Mutations in a nanobody designed against acylphosphatase

Acylphosphatase target sequence: MGLKRIEIVVRGRVQGVYFRASAQREARQHGLTGWVKNRPDGSVEMVVEGEEDAVKDFLAWAQTGPSTARVEKVETRWRSYTGEFTDFRIAQTH

Starting nanobody (VHH) sequence: QVQLVESGGGLVQPGGSLRLSCAASGFTFSEVYMGWYRQAPGKQRELVARFHEKEPTTYADSVKGRFTISGDNAKNTVYLQMNSLKPEDTAVYYCNAEKRDYDDEGIITNYWGQGTQVTVSS

Computed backbone of the complex, before any changes:
Amino acid sequence: MGLKRIEIVVRGRVQGVYFRASAQREARQHGLTGWVKNRPDGSVEMVVEGEEDAVKDFLAWAQTGPSTARVEKVETRWRSYTGEFTDFRIAQTH
Amino acid sequence: QVQLVESGGGLVQPGGSLRLSCAASGFTFSEVYMGWYRQAPGKQRELVARFHEKEPTTYADSVKGRFTISGDNAKNTVYLQMNSLKPEDTAVYYCNAEKRDYDDEGIITNYWGQGTQVTVSS
């Protein structure tokens, strides 16, 4: 029960399927901050911070994504909360 | 590399039975939690049953007494025996493997199969 941070990489048919827009909507509905971006290798990467229960609910959603996605693999790393974010944004791929 | 291949879905009448199989490769059952989830159209994916060699088996309340998860280590296969099937059991059923890697800062990896359709209808 407290503030948490997770780093998530989602793989499968997850780009070009509204995953990032859906993630932003889900995060905002749960009061979460952070970002989501596409990686060049075809995966989606996210950093999510907020209350532990809300973070867990977001992670449960990320196992499936939007109906247009097919999630095959989800890697999750739990980290210490930083408080560095004020919103949840879609970040650019480098 | 982990692979999960589901089979055994189909059309069945209410009160009937089906047995789902998930052939797994790339790990042993003692290394992962194995599970079955289901997702009906327009609904969230829900846990049906979860199995680990060293932990008590978990069932969703809606399937207790009707469904049984089991494993065969020799075949690297997990089964879901579904008895007394009801129309509300209609869904795509997904095999899941959750691996926890305690050596790499607690990385948790979830693998999902492609799913097998179960339809319970007259």

The site is a strand of the target running from R70 to W78, together with a neighbouring helix that carries Q63 and T64. The nanobody lies alongside the strand, with its I108, N110 and W112 making backbone hydrogen bonds to target T76, V74 and E72, as in a β-sheet. The side chains between them, I107, T109 and Y111, meet target R77, E75 and K73. Binder E105 forms a salt bridge with target R79, binder W112 hydrogen bonds to target Q63, and binder R45 rests against target T64. R45 and W112 are framework residues, and the other binder residues named here belong to CDR3. Numbering is sequential along each chain and follows no antibody scheme.

All structures here are models, so every effect on binding is a prediction rather than a measurement. Each mutant is compared with the parent sequence, meaning the best design so far, which at first is the starting nanobody.

I108S shortens an isoleucine whose contact with the target is a backbone hydrogen bond to T76. The mutation is predicted to destabilize the complex and is not kept. Serine makes the same bond, so the cost probably lies in the side chain. Isoleucine branches at its β-carbon, which favors an extended backbone and may help hold this part of CDR3 as a strand.

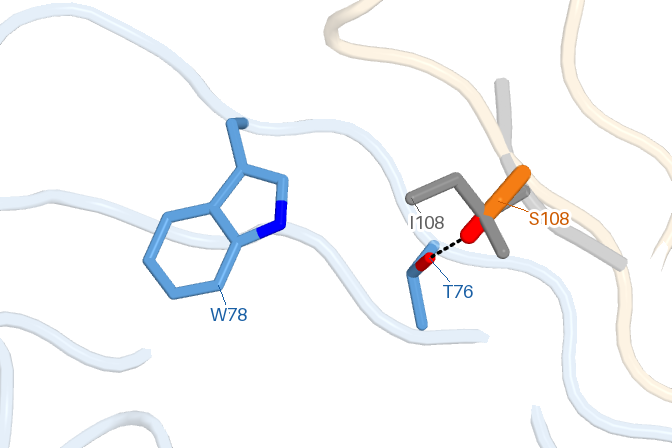
I108S near target T76 and W78, with the old side chain in gray, the new one in orange and target residues in blue. Only one of the repeated predictions is pictured each time, with dashes for its possible hydrogen bonds; the discussion ignores those that don't recur across predictions.

T109R puts a long, positively charged side chain in place of the threonine that lies against target K73 and E75. This mutant scores far below the parent sequence. The model no longer settles on a reliable binding position, so no new contacts can be assigned. Arginine could in principle pair with E75, but it also brings like charge close to K73 and gives up threonine's compact, branched shape.

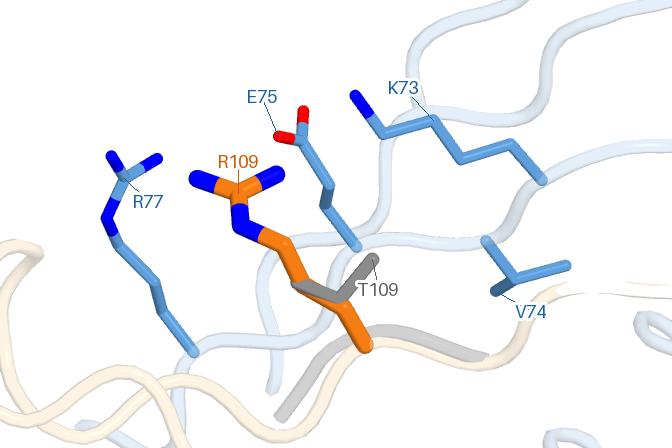
T109R laid onto the parent pose, with target K73, V74, E75 and R77.

Y111S removes the aromatic ring that rests on target K73. It is predicted to be strongly deleterious. The serine only grazes target E72 and K73. A tyrosine ring offers a broad face to the hydrocarbon stem of a lysine, and serine is probably too small to replace it.

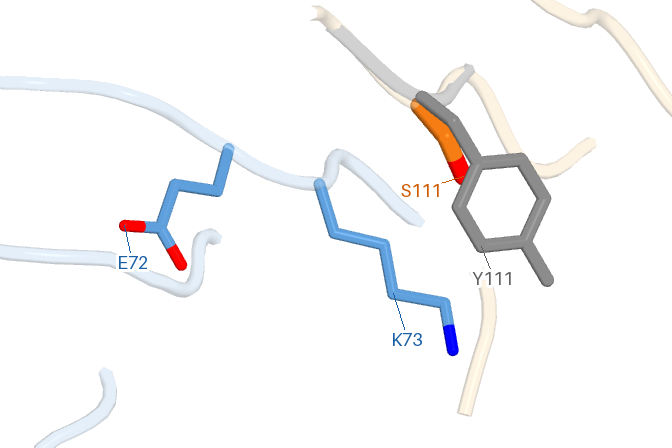
Y111S beside target E72 and K73.

Binder N110 touches target Q63 and pairs its backbone with target V74, and N110L swaps it for a nonpolar residue of similar size. The predicted result is a large destabilization. The placement of the nanobody becomes uncertain. Leucine may be a poor neighbour for the polar end of Q63, though there are no dependable contacts to test that idea against.

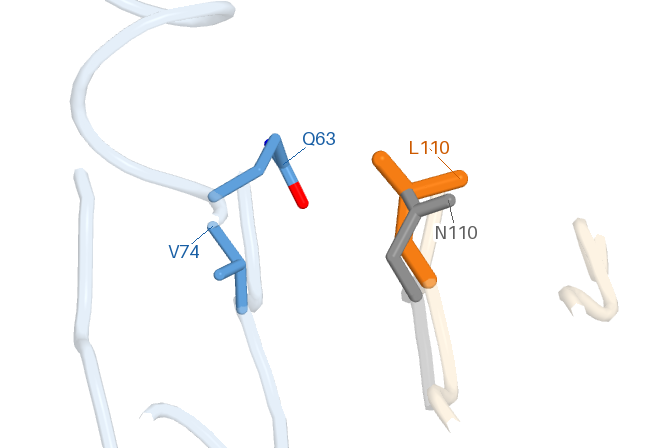
N110L with target Q63 and V74.

Y111V exchanges the ring over target K73 for a small, branched, hydrophobic side chain. The mutant falls far below the parent sequence. Like serine, valine makes only glancing contact with target E72 and K73. Hydrophobicity and a preference for strands seem insufficient here without tyrosine's reach and flat surface.

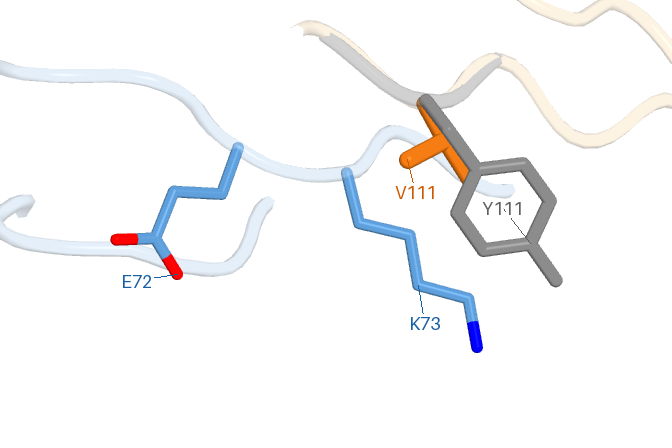
Y111V beside target E72 and K73.

T109P introduces proline where threonine contacts target K73 and E75. A strongly deleterious effect is predicted, and the model finds no convincing arrangement for the complex. Proline lacks a backbone NH and restricts the chain's geometry. It probably distorts the stretch between binder positions 108 and 110, both of which pair with the target strand.

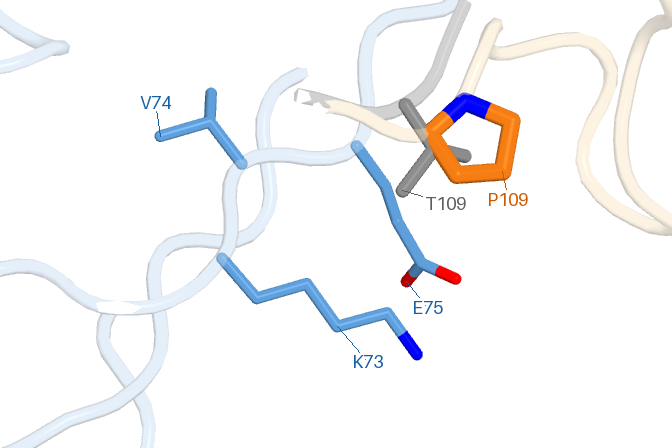
T109P superimposed on the parent pose, with target K73, V74 and E75.

N110Q lengthens the side chain next to target Q63 by one carbon and keeps its amide. It scores below the parent sequence. The glutamine retains both the contact with Q63 and the backbone bond to target V74, and it even adds a hydrogen bond to Q63. These contacts do not explain the decline, but they show that an extra hydrogen bond need not improve a design.

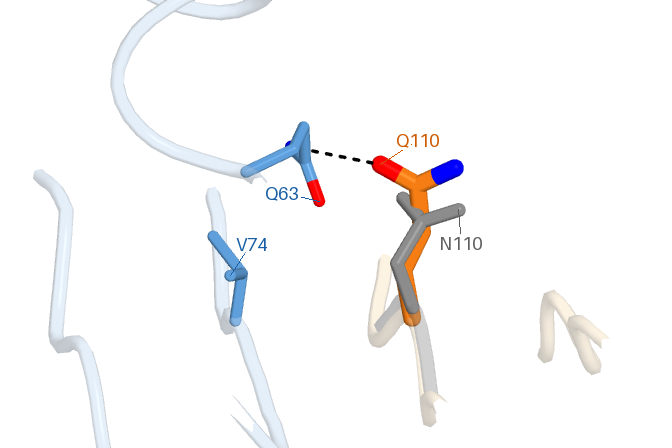
N110Q with target Q63 and V74.

In Y111H, the tyrosine lying on target K73 becomes a smaller, more polar ring. This is predicted to destabilize the complex severely, and the bound position is left poorly defined. Along with the serine and valine mutants, the result suggests that a ring alone is not enough and that tyrosine's larger face matters, possibly with its hydroxyl.

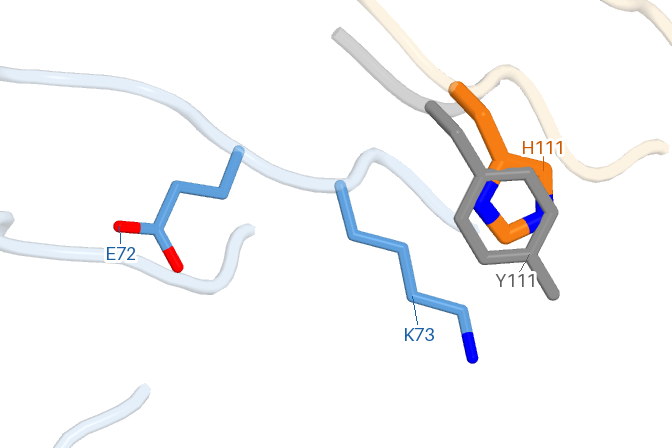
Y111H beside target E72 and K73.

T109N replaces the threonine between target K73 and E75 with another small, neutral, polar residue. The mutant scores far below the parent sequence, with no trustworthy model of its interface. Asparagine is less inclined to form strands than threonine. Arginine, proline and asparagine differ widely, but all lack threonine's β-branch and hydroxyl, so one or both may be what the position needs.

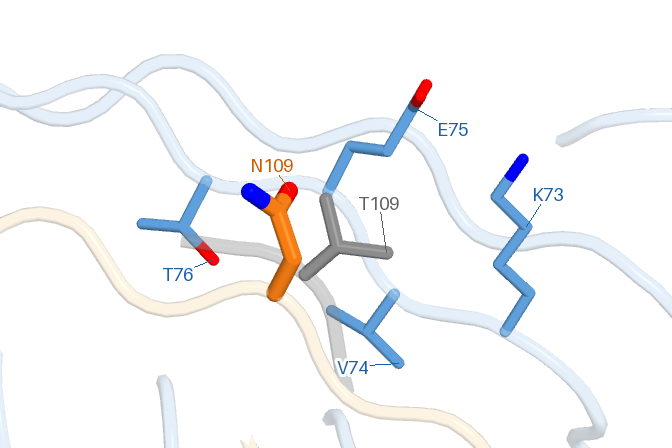
T109N laid onto the parent pose, with target K73, V74, E75 and T76.

I107D places a negative charge where isoleucine leans against target R77. The mutation is predicted to be highly deleterious. The model cannot dock this mutant with confidence, so there is no evidence of a salt bridge. Isoleucine probably suits the nonpolar stem of the arginine, and a short carboxylate gives up that contact with no assurance of reaching the charged tip.

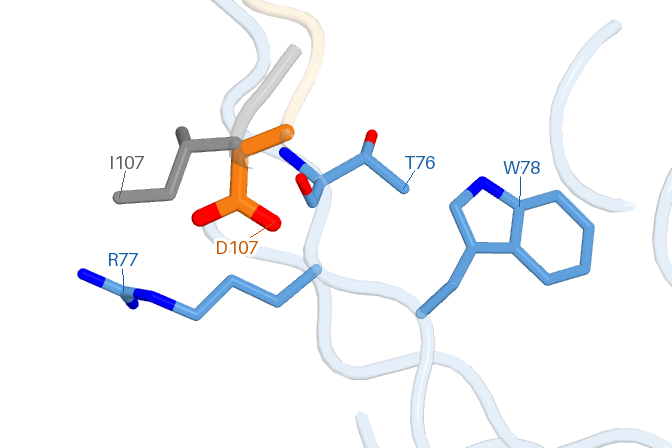
I107D superimposed on the parent pose, with target T76, R77 and W78.

N110D keeps the shape of the asparagine that meets target Q63 and V74 but makes it an acid. The complex is predicted to be greatly destabilized, and its geometry becomes unreliable. Since size hardly changes, the likely cause is the new charge, which is costly to shield from water, or the loss of the amide's hydrogen bond donor.

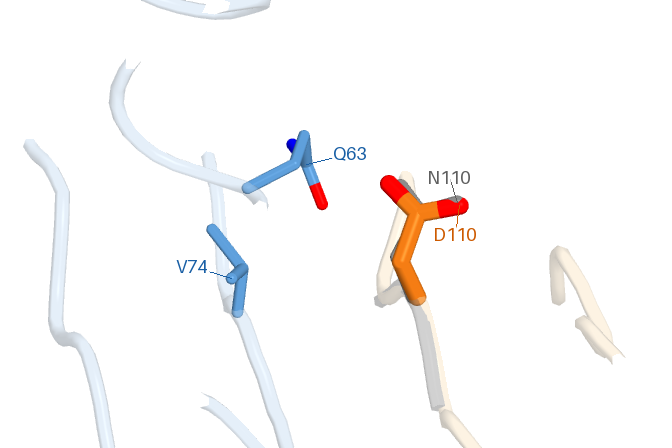
N110D laid onto the parent pose, with target Q63 and V74.

I108Y puts a large aromatic side chain on the residue whose backbone pairs with target T76. It scores far below the parent sequence. No well-supported binding position emerges. Tyrosine lacks isoleucine's β-branch, as serine does, and its bulk may also be hard to accommodate near target T76 and W78.

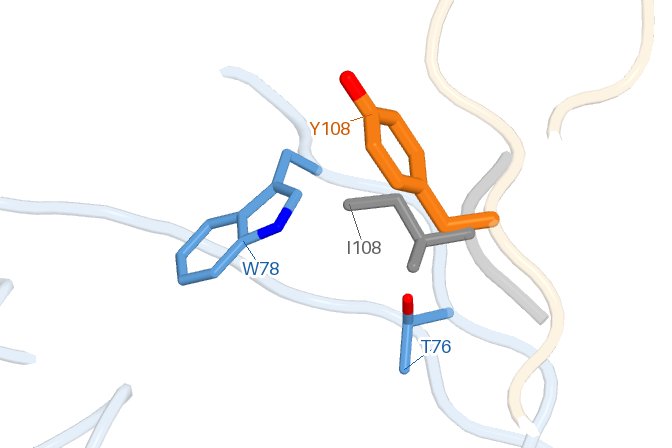
I108Y near target T76 and W78.

N110A trims the side chain that touches target Q63 to a methyl group, at the position that pairs with target V74. The prediction is strongly deleterious, and the model is unsure where the nanobody sits. Alanine has the backbone atoms needed for the bond to V74, so the side chain appears to contribute as well, perhaps by reaching toward the target helix.

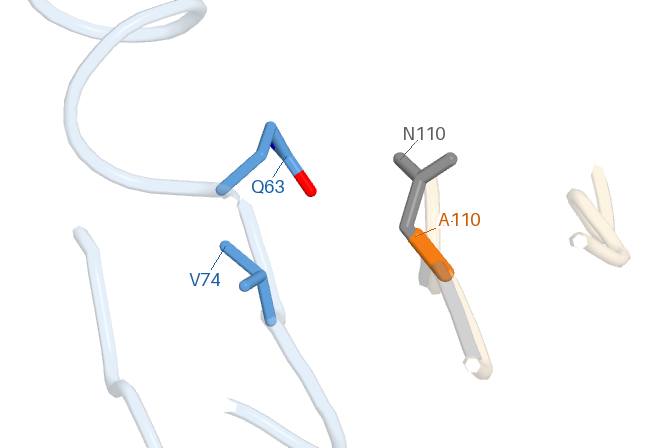
N110A superimposed on the parent pose, with target Q63 and V74.

E105D shortens the acidic side chain that forms a salt bridge with target R79. The change is predicted to be about neutral, and the parent sequence stays as it is. Aspartate loses the salt bridge and only brushes target R77 and R79. That ion pair probably contributes little, as is common for charges exposed to water at the rim of an interface.

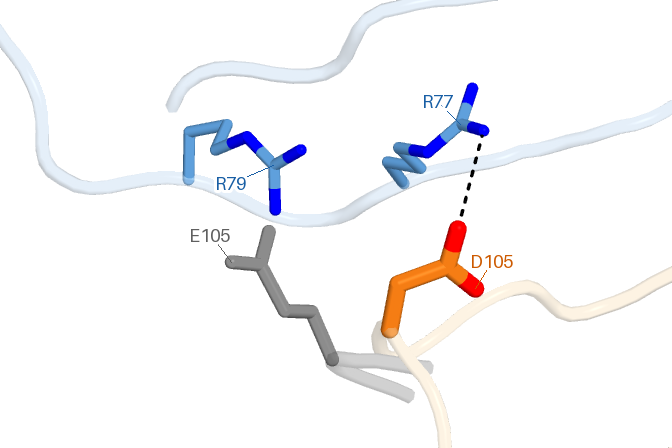
E105D with target R77 and R79.

I108M substitutes a flexible, unbranched hydrophobic residue for the isoleucine that bonds to the backbone of target T76. The mutant scores well below the parent sequence, a large drop. The backbone bond survives, so the contacts give no clear cause. Serine, tyrosine and methionine all fare worse than isoleucine, which suggests that its branched shape matters more than hydrophobicity alone.

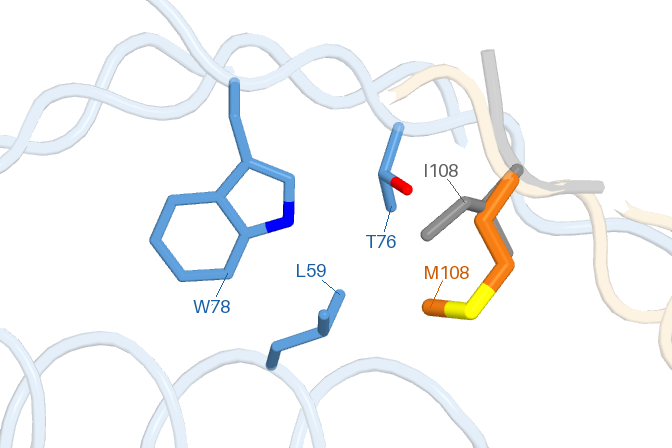
I108M with target L59, T76 and W78.

N110Y brings a large aromatic ring to the position that touches target Q63 and pairs with target V74. It is predicted to stabilize the complex, and this mutant becomes the parent sequence. Tyrosine keeps the backbone bond and lies against target L59, Q63, V74 and T76, spanning helix and strand. Nearby, binder G106 gains a backbone hydrogen bond with target W78, and the backbone of binder I108 gains a further bond to target T76. The ring probably fills a space that leucine, glutamine, aspartate and alanine cannot, and this may seat the rest of the loop more closely.

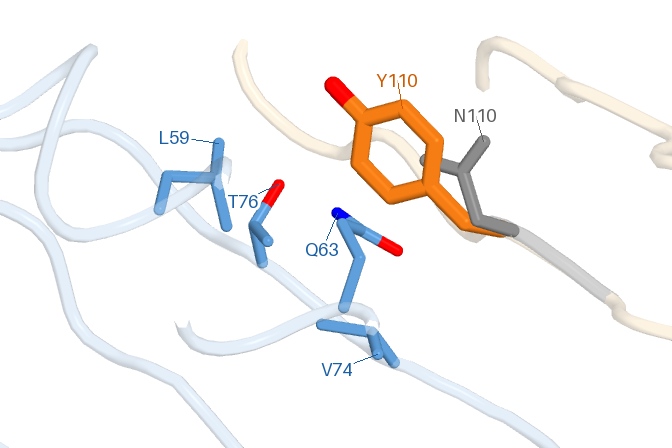
N110Y with target L59, Q63, V74 and T76.

G106S, made on the N110Y parent, adds a small side chain to the glycine whose backbone now pairs with target W78. The mutation is predicted to be beneficial and is carried forward. Serine preserves the backbone bond and also rests against W78. The gain may come from this added contact, from serine being less flexible than glycine, or from both.

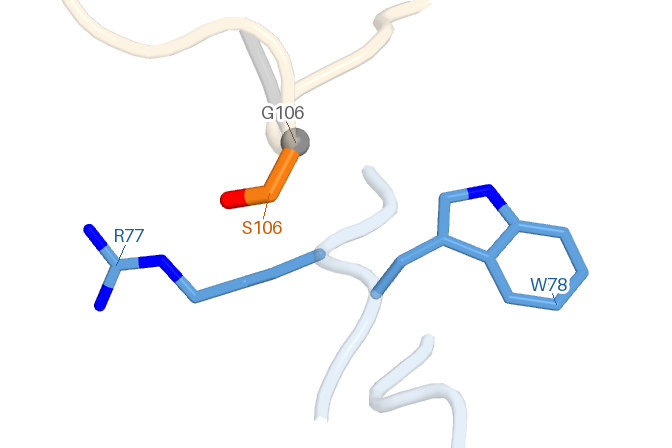
G106S with target R77 and W78.

The best design overall carries N110Y and G106S. It scores above the starting nanobody, and its interface is modelled with confidence. In that model binder D104 forms a salt bridge with target R77, while the one between binder E105 and target R79 no longer appears.

Final nanobody sequence: QVQLVESGGGLVQPGGSLRLSCAASGFTFSEVYMGWYRQAPGKQRELVARFHEKEPTTYADSVKGRFTISGDNAKNTVYLQMNSLKPEDTAVYYCNAEKRDYDDESIITYYWGQGTQVTVSS

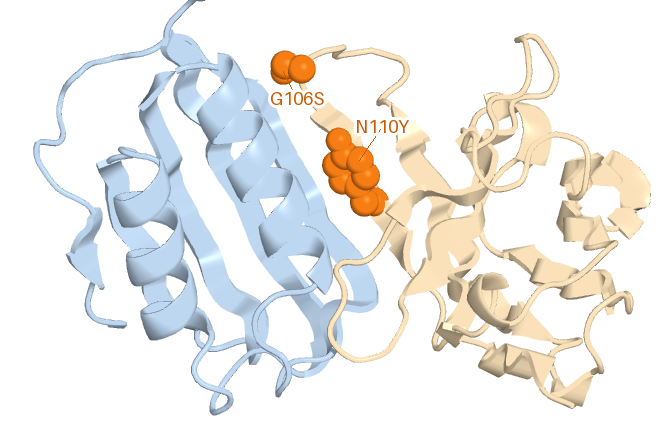
The final complex, with the target in pale blue, the nanobody in pale orange and the side chains that differ from the start as orange spheres.

The predictions favor a binder that pairs as a strand with target E72, V74, T76 and W78, using its positions 112, 110, 108 and 106. They favor tyrosine at 110 to bridge the target's helix and strand, and serine over glycine at 106 against target W78. Tyrosine suits 111, where it covers target K73, and the β-branched run of I107, I108 and T109 outperforms every replacement tried. Framework R45 and W112 contact the target helix but are untested, while the salt bridge from binder E105 seems dispensable.

The predictions disfavor smaller side chains at 111, aspartate at 107 or 110, and arginine, proline or asparagine at 109. They also argue against serine, methionine or tyrosine at 108, and against alanine, leucine or glutamine at 110. Although the target strand is rich in charged residues, the models favor close fit and backbone pairing over the added charges tried along it.